# Shaping an antibody against a RelE/ParE family toxin

The surface this antibody covers joins a helical face to neighbouring strands and loops, including the stretch near the target's N-terminus. The target is a RelE/ParE family toxin from a type II toxin-antitoxin system of Cytophagales, and the binder is an Fv, a pair of heavy-chain and light-chain variable domains. All structures and binding outcomes here come from computation, not measurement.

Target sequence: MIVARVIWTEEAFVDLECIHEFIAQHSPKNAHQIIQNILSRTHQLEEFPQSGAIEQTLVKRNQEYRYLVEGNYKIIYSYHAQIQTVYIKVIFDTRSDPEELLKVT

Starting antibody: VH: QVQLQQPGAELVKPGASVKLSCKASGYHFLWYEIHWVKQRPGRGLEWIGRINTLTGNPAYNEKFKSKATLQVDKPSSTAYMQLSSLTSEDSAVYYCARDYTIFAPYFDYWGQGTTLTVSS VL: QAVVTQESALTTSPGETVTLTCRSSTGAVVDEDDHNWVQEKPDHLFTGLIGGKSHRLPGVPARFSGSLIGDKAALTITGGQTEDEAIYFCALPYGPLDVFGGGTKLTVL

Here is the predicted structure of the unmutated complex.
């Protein structure tokens, strides 16, 4: 049963494009597969919008942020129950500097 | 560049079914959802539903849930809408439209529409 | 049953500024994330104009802008041109659904 719409922010979509472009320089097939896996992971949130773990580095914010993990990528999102909407905020490479999560607005 | 190609017209009889196509090109088809919209003269636009092109999972306007079935064929980058048990009320122009970056309803590119005529 | 209401028709002149509005029956239009504007020109030529956060979509002339005015979404055409004669639809989300307005026919004389 779908209880929420999943919407990607412009910033998260740029993250997705950057991931694709970077990997496609060496393997277009692998880039396509990784992007499909990320997109597929986020679709569980249509039925289970609170299924992601709470993002502890962002707990001081006004908005509760959660995340999913797909491969080497951490997908940060927020759920807004009153408008039945999940926003995908950023895709973070877990091998990168964790302070980049502080860019989430 | 980005194109959504739809056949121009379909003529069908009451009680039949029809399958309308929307062939996408010029972009990463599986990154974007496809919406379907009905337009009758003087009645504005009605949103029928959308389909996630990667998962094949549709969402429907409840008004159309028993009328329309949304599908995709990934290899051909083609979205389909099947309309069943056709009546004269189904005569309309039907559009497919792309969701720009999966933001809120972001209908950036539209097909030219298929004119469906249901006539005996 | 959400209803989205727009002016049925407006008339303007070349060089003039005109504002179209879009109102939801279920409450105030939520700010930058909640409205979309689409232009229909003759022969069923649909083009997206404004999307989330009132962003102009790529290729849309700068004279088109989206905003909120009170509890409504608004599309403003600053310095309208004869080619802007068209029907303008807004779309608003309602839960997992999208709802279109009835459309505003803009005449440029």
């Amino acid at each position: 049963m779908i209880v929420a719409r999943v919407i990607w922010t412009e910033e998260a979509f740029v993250d997705l494009e950057c991931i694709h472009e970077f990997i496609a320089q060496h393997s277009p097939k692998n880039a396509h597969q990784i992007i499909q896996n990320i997109l597929s992971r986020t679709h569980q949130l249509e039925e289970f919008p609170q299924s992601g773990a709470i993002e502890q580095t962002l707990v001081k914010r006004n908005q509760e942020y959660r995340y999913l993990v797909e491969g080497n990528y951490k997908i940060i999102y927020s759920y807004h129950a009153q408008i039945q909407t999940v926003y995908i905020k950023v895709i973070f490479d877990t091998r990168s500097d964790p302070e980049e999560l502080l860019k989430v607005t | 560049q980005v194109q959504l190609q739809q056949p121009g017209a379909e003529l069908v009889k009451p009680g039949a079914s029809v399958k309308l196509s929307c062939k996408a090109s010029g972009y990463h088809f599986l990154w974007y959802e496809i919406h379907w919209v009905k337009q009758r003269p003087g009645r504005g636009l009605e949103w029928i539903g959308r389909i996630n092109t990667l998962t094949g999972n549709p969402a429907y306007n409840e008004k159309f849930k028993s009328k329309a079935t949304l599908q995709v064929d990934k290899p051909s980058s083609t979205a389909y809408m099947q309309l069943s048990s056709l009546t004269s009320e189904d005569s309309a122009v039907y559009y497919c439209a792309r969701d720009y970056t999966i933001f809120a309803p972001y209908f950036d590119y539209w097909g030219q529409g298929t004119t469906l005529t249901v006539s005996s | 049953q959400a209803v989205v209401t727009q002016e049925s028709a407006l008339t303007t002149s070349p060089g003039e500024t005109v504002t179209l509005t879009c109102r939801s029956s279920t409450g105030a239009v939520v700010d930058e994330d909640d409205h979309n504007w689409v232009q229909e020109k003759p022969d069923h030529l649909f083009t997206g104009l404004i999307g989330g956060k009132s962003h102009r979509l790529p290729g849309v002339p700068a004279r088109f802008s989206g905003s909120l005015i009170g509890d409504k979404a608004a599309l403003t055409i600053t310095g309208g041109q004869t080619e802007d004669e068209a029907i303008y639809f807004c779309a608003l989300p309602y839960g997992p659904l999208d709802v279109f307005g009835g459309g505003t026919k803009l005449t440029v004389l």

Numbering runs sequentially along each chain and follows no antibody scheme. At the outset, heavy-chain W31 lies across the target's helical F13, L16, E17, H20, I35 and L39, while light-chain D98 forms a salt bridge with target R5. Each design is built on the current lead, initially the starting antibody, and compared with it.

## Heavy-chain L30T

Is L30T predicted to strengthen or weaken binding? Neither; it stays about the same, and the replacement is set aside. In CDR-H1, leucine only grazes target Q36 and L39. The smaller, polar threonine grazes these and H32, suggesting that this edge position demands little. Heavy-chain N57 gains a hydrogen bond to target H43, without evident benefit.

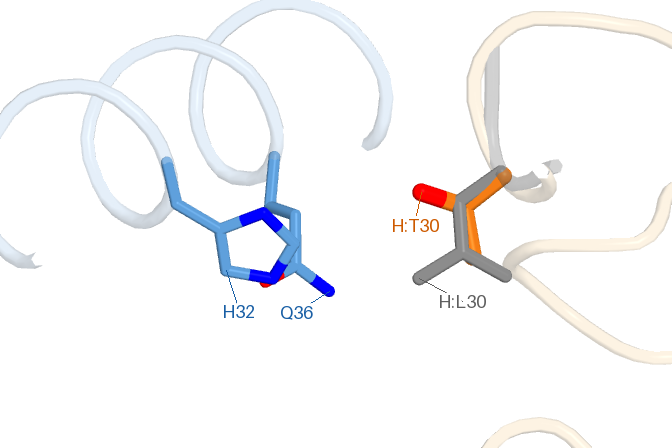
Heavy-chain L30T beside target H32 and Q36, with the old side chain gray, the new one orange and target residues blue. Only one of the repeated predictions is pictured each time, with dashes for its possible hydrogen bonds; only those that persist from model to model count as bonds in the text.

## Light-chain E32D/P96V

Does E32D/P96V make the modelled binder less effective? No, more effective, and this design becomes the current lead. In CDR-L3, valine keeps proline's backbone hydrogen bond to target R5 and adds packing against I2, V3 and A4, a greasy stretch that plausibly suits it. In CDR-L1, D32 brushes target I83 and Y87, where glutamate had no lasting contact. Light-chain K53 gains a hydrogen bond to target Y87, while heavy-chain I102 loses its backbone bond to W8. Neither replacement can be credited alone.

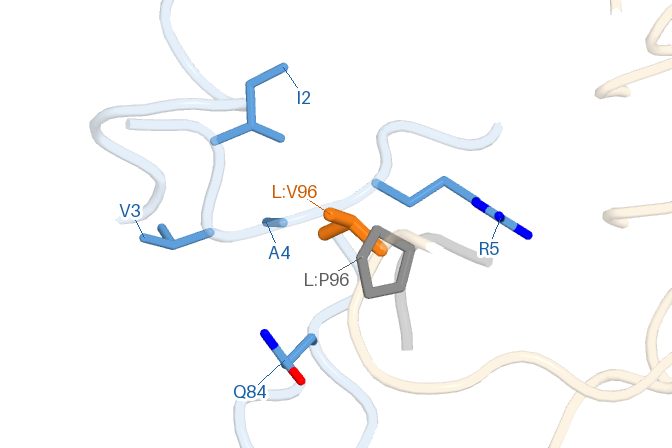
Light-chain P96V with target I2, V3, A4, R5 and Q84.

## Light-chain G95T

Does G95T help or hurt predicted binding? It hurts badly and is dropped. This CDR-L3 glycine lightly touches target Q84, and with threonine the model cannot place the antibody reliably. The loop may need glycine's small size or backbone freedom, though an uncertain structure cannot confirm that.

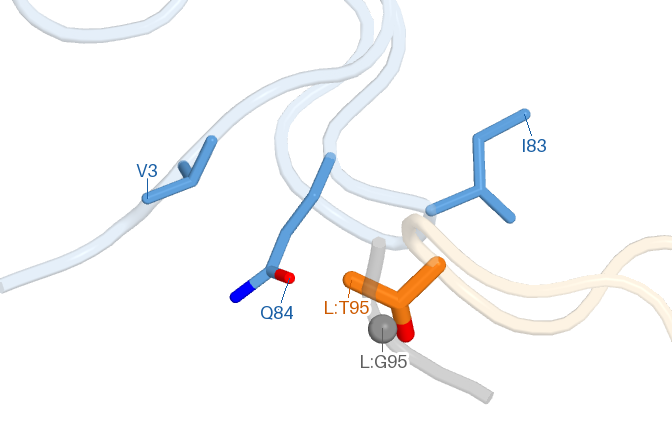
Light-chain G95T near target V3, I83 and Q84.

## Heavy-chain Y32Q with light-chain V96M

Where does Y32Q/V96M stand in predicted binding? Behind the current lead, so neither replacement stays. The CDR-H1 tyrosine rests against target F13, and the CDR-L3 valine against I2, V3 and A4. Losing the aromatic ring or lengthening the compact valine could each spoil the fit, but the variant yields no trustworthy pose to examine.

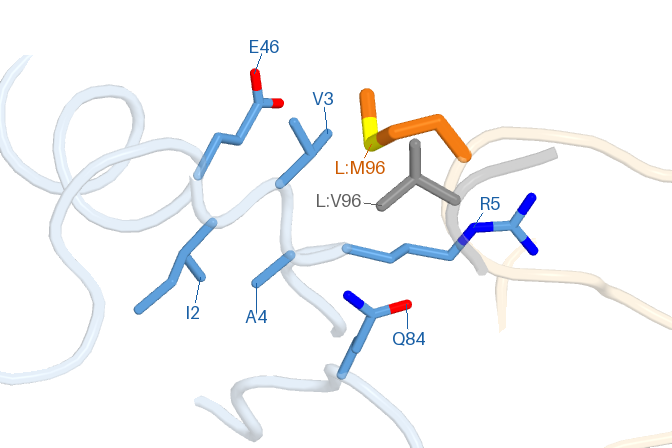
Light-chain V96M near target I2, V3, A4, R5, E46 and Q84.

## Light-chain D34F

How does D34F change predicted binding? It boosts it, making this the current lead. The CDR-L1 aspartate only skims target I7 and Y87, whereas phenylalanine settles against I7, I83 and T85. A ring probably suits this largely hydrophobic patch better than a charge. Heavy-chain L30 also closes on target Q36, while light-chain K53 gives up its hydrogen bond to Y87.

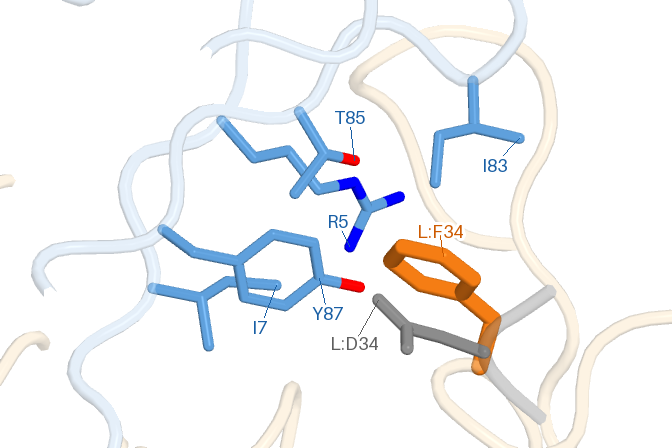
Light-chain D34F among target R5, I7, I83, T85 and Y87.

## Heavy-chain I102P

Is I102P predicted to strengthen or weaken binding? To strengthen it, and the proline is carried forward. Both side chains contact target E10 and F13 from CDR-H3, but neighbouring heavy-chain T101 now nestles against target W8 and F13. Proline's rigid ring may hold the loop in a useful shape, outweighing a lost backbone hydrogen bond between heavy-chain F103 and target W8.

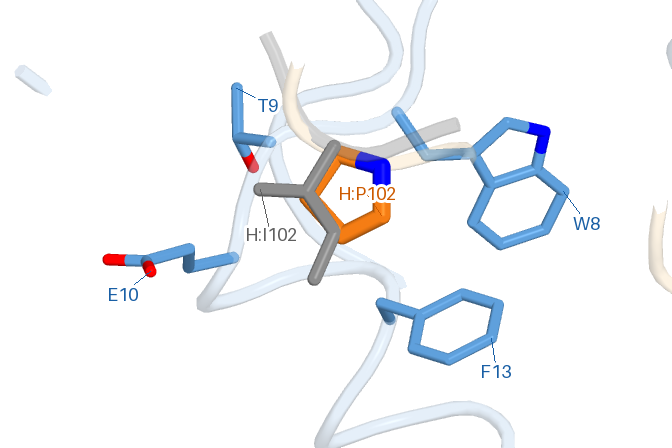
Heavy-chain I102P beside target W8, T9, E10 and F13.

## Heavy-chain A104E

Does A104E make the modelled binder less effective? Yes, far less, so alanine stays. Alanine brushes target I7 from CDR-H3, and glutamate brushes I7 and W8, neither of which offers a countercharge. Heavy-chain T101 loses target W8 and F13, and heavy-chain Y32 loses F13, suggesting that the larger, charged side chain unsettles its surroundings.

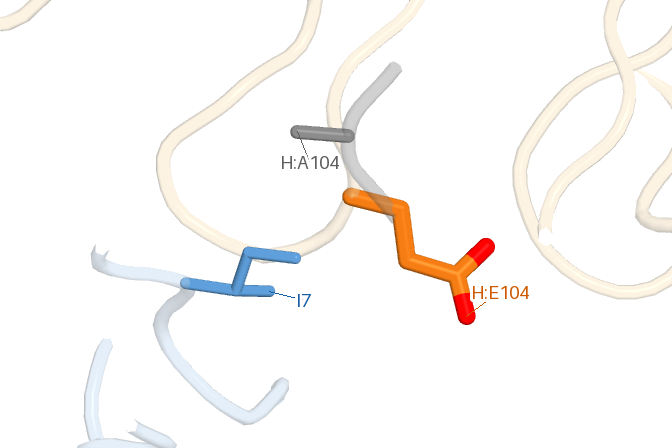
Heavy-chain A104E next to target I7.

## Heavy-chain D108A

Does D108A help or hurt predicted binding? It hurts and is discarded. Neither residue holds a contact with the target from the base of CDR-H3. Heavy-chain F103 displaces T101 as a partner of target W8, and light-chain F34 slips off target T85. The aspartate may support the loop from within, but its contacts leave the cause open.

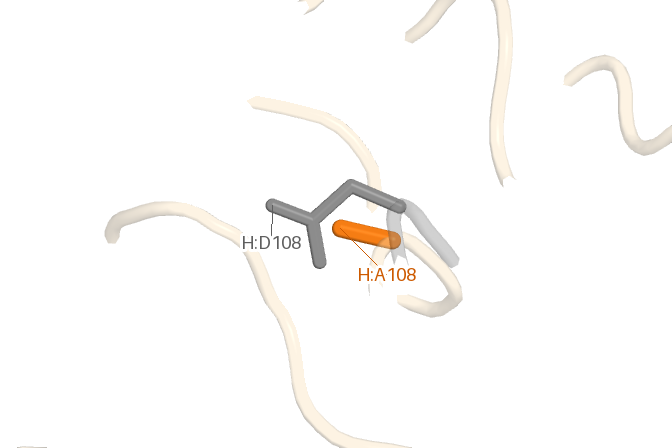
Heavy-chain D108A, with no target residue close enough to draw.

## Heavy-chain T101L with light-chain H35P

Where does T101L/H35P stand in predicted binding? Far behind, and the current lead is unchanged. In CDR-H3, threonine's close fit against target W8 and F13 gives way to leucine's glancing touches on I7, W8 and L39. Heavy-chain P102 picks up target W8, but contacts with target E17, Q36 and T85 disappear. Light-chain position 35 stays off the target, though proline could distort CDR-L1, so either replacement may be responsible.

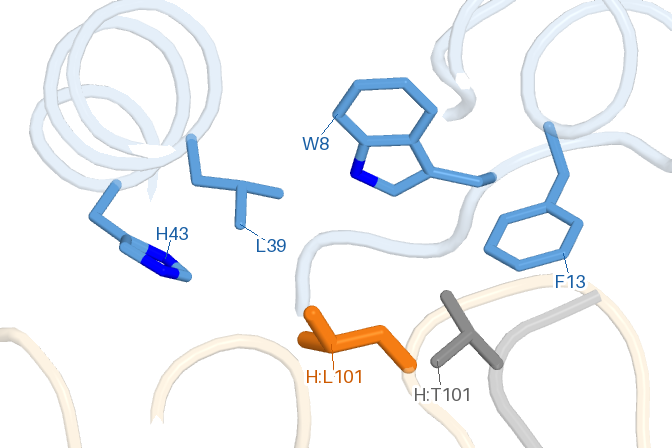
Heavy-chain T101L near target W8, F13, L39 and H43.

## Heavy-chain E33P/T55L

How does E33P/T55L change predicted binding? It erodes it, and both replacements are dropped. In CDR-H1, proline removes a negative charge close to target E46 and makes no contact itself. In CDR-H2, leucine leans on target H43 as threonine does. Heavy-chain Y106 even gains a hydrogen bond to target R5. These contacts do not explain the decline; backbone strain from proline is one possibility.

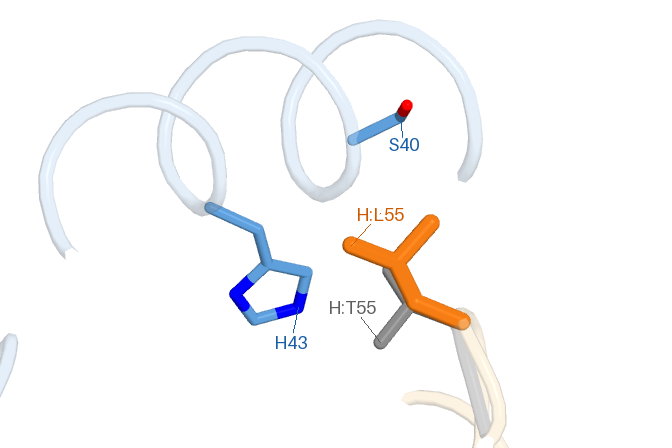
Heavy-chain T55L beside target S40 and H43.

## Heavy-chain P58L

Is P58L predicted to strengthen or weaken binding? To weaken it greatly, so proline remains. This CDR-H2 proline just reaches target I2, and leucine loses that touch. Light-chain V96 also parts from target I2 and A4, and light-chain F34 from T85. Such spreading losses suggest that the proline helps position the wider interface.

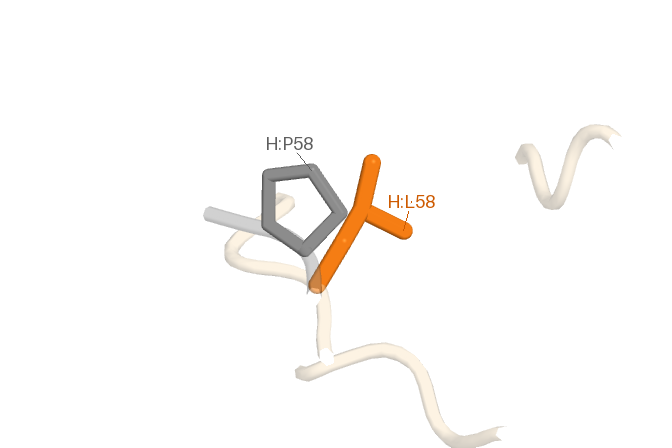
Heavy-chain P58L, with no target residue near enough to show.

## Heavy-chain W31L/P102G

Does W31L/P102G make the modelled binder less effective? Yes, much less, and it is abandoned. Leucine is unlikely to cover the broad helical patch that tryptophan spans from CDR-H1, while glycine removes the CDR-H3 ring beside target E10 and F13. No dependable pose emerges, so these explanations remain tentative and cannot be separated.

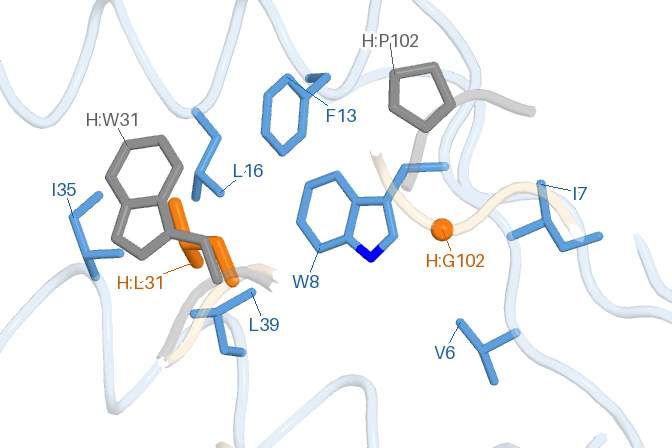
Heavy-chain W31L/P102G laid onto the earlier design's pose, with target V6, I7, W8, F13, L16, I35 and L39.

## Heavy-chain L30T/F103G

Does L30T/F103G help or hurt predicted binding? It helps, and this design becomes the current lead. Threonine loosens CDR-H1's contact with target Q36. In CDR-H3, glycine gives up phenylalanine's contact with target E10 and skims V6 and I7. Heavy-chain Y100 now lies against and hydrogen-bonds to target E10, while heavy-chain R50 trades an unfavourable approach to target R5 for a salt bridge with E46.

Removing the ring may let the loop settle. L30T's earlier neutral result points toward F103G, but that comparison used a different background.

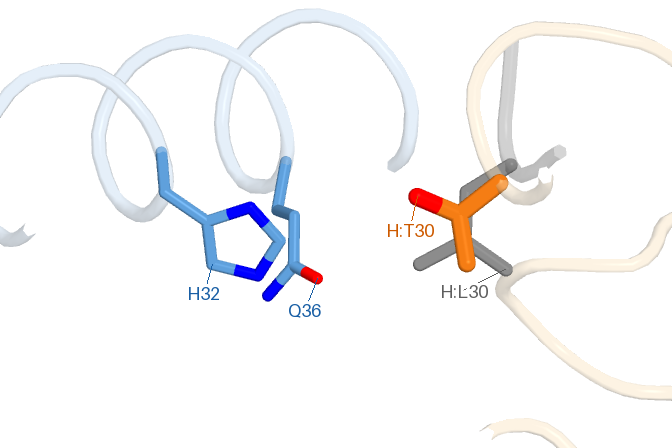
Heavy-chain L30T beside target H32 and Q36.

## Heavy-chain H28F

Where does H28F stand in predicted binding? Level with the current lead, so it is not kept. In CDR-H1, phenylalanine presses against target H20, which histidine only grazes, and heavy-chain G103 gains a backbone hydrogen bond to target R5. Losses may offset these gains: heavy-chain R50 leaves target E46 for R5, heavy-chain P105 leaves I7, and light-chain V96 loses its bond to R5.

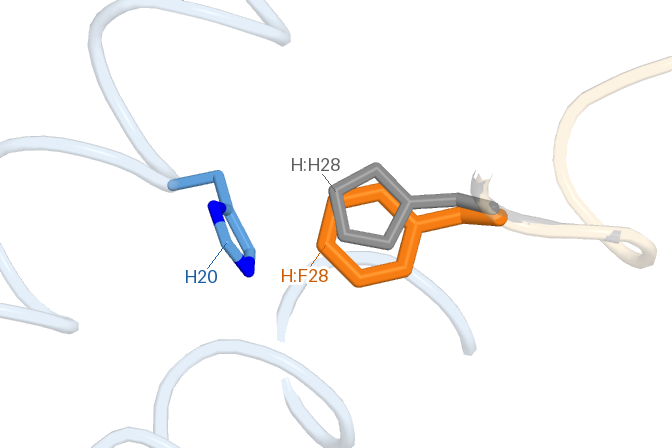
Heavy-chain H28F next to target H20.

## Light-chain D33N

How does D33N change predicted binding? It leaves it about as it is, and aspartate stays. In CDR-L1, a faint touch on target I83 becomes packing and a hydrogen bond between the neutral amide and target Y87. Meanwhile, heavy-chain N52 loses its hydrogen bond to target H43 and heavy-chain R50 nears target R5, perhaps cancelling the gain.

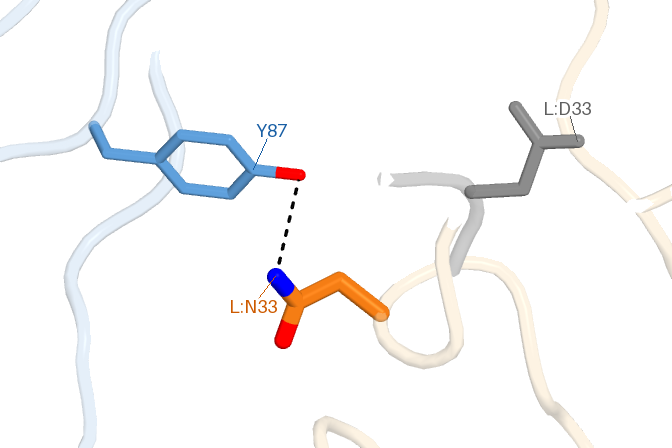
Light-chain D33N beside target Y87, with the old binder laid onto the new pose.

## Heavy-chain T30V with light-chain P93K

Is T30V/P93K predicted to strengthen or weaken binding? To weaken it, so both replacements are dropped. Valine, like threonine, skims target Q36 and L39 from CDR-H1. In CDR-L3, proline's light touch on target R5 becomes close contact with lysine, pairing positive charges. Heavy-chain Y100 loses target E10 and heavy-chain R50 loses E46, despite new hydrogen bonds to target W8 and Y87. Repulsion is a plausible cause, though this pair does not isolate it.

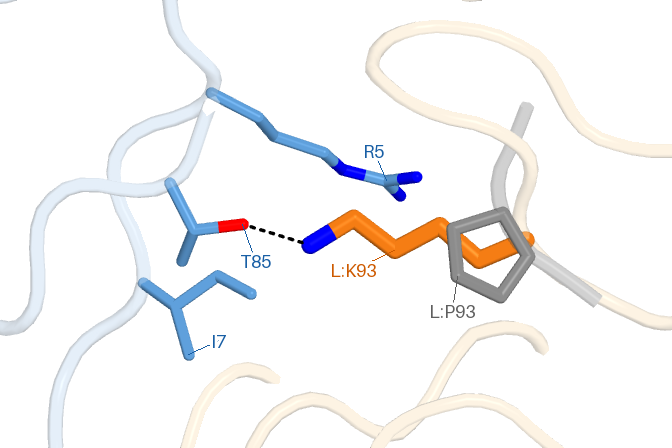
Light-chain P93K near target R5, I7 and T85.

## Heavy-chain T30V with light-chain D33W

Does T30V/D33W make the modelled binder less effective? No, about equally effective, and the current lead stands. The CDR-H1 valine now rests on target Q36, while the CDR-L1 tryptophan loses aspartate's touch on I83 and finds no partner. Heavy-chain R50's salt bridge to target E46 disappears, as do backbone bonds from light-chain V96 and L97 to target R5, yet the result hardly moves. Valine's tolerance here makes P93K the likelier problem in the previous design.

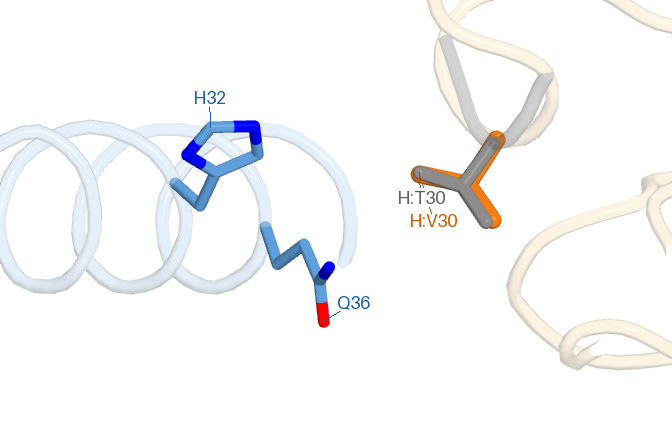
Heavy-chain T30V beside target H32 and Q36.

## What this target wants

The best design carries heavy-chain L30T/I102P/F103G and light-chain E32D/D34F/P96V. It is predicted to bind far better than the starting antibody, with a confidently modelled interface.

Final antibody: VH: QVQLQQPGAELVKPGASVKLSCKASGYHFTWYEIHWVKQRPGRGLEWIGRINTLTGNPAYNEKFKSKATLQVDKPSSTAYMQLSSLTSEDSAVYYCARDYTPGAPYFDYWGQGTTLTVSS VL: QAVVTQESALTTSPGETVTLTCRSSTGAVVDDDFHNWVQEKPDHLFTGLIGGKSHRLPGVPARFSGSLIGDKAALTITGGQTEDEAIYFCALPYGVLDVFGGGTKLTVL

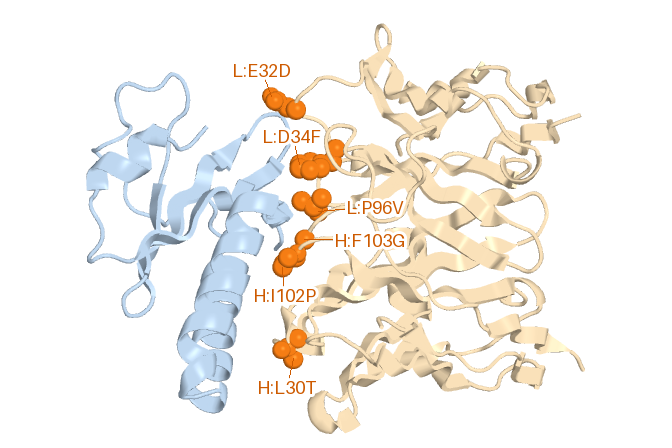
The whole final complex, with the target pale blue, the binder pale orange and side chains that differ from the start as orange spheres.

The predictions favor aromatic cover for the target's hydrophobic patches: heavy-chain W31 across F13, L16, I35 and L39, heavy-chain Y32 against F13, and light-chain F34 against I7 and Y87. Compact light-chain V96 suits target I2 and A4. Around target I7, W8 and F13, they favor compact CDR-H3 residues, with heavy-chain T101, P102, G103 and A104 together.

Polar partners complete the modelled interface. Target R5 meets light-chain D98 and the CDR-L3 backbone, target E10 meets heavy-chain Y100 and light-chain H55, and target H43 meets heavy-chain N52 and N57. The salt bridge from heavy-chain R50 to target E46 appears less essential.

The predictions discourage glutamate beside target I7 and, more tentatively, added positive charge beside R5. They also favor keeping heavy-chain P58 and D108 and light-chain G95, which seem to support loop shape despite little direct contact. Extra contacts at heavy-chain position 28 or light-chain position 33 bring no clear predicted gain.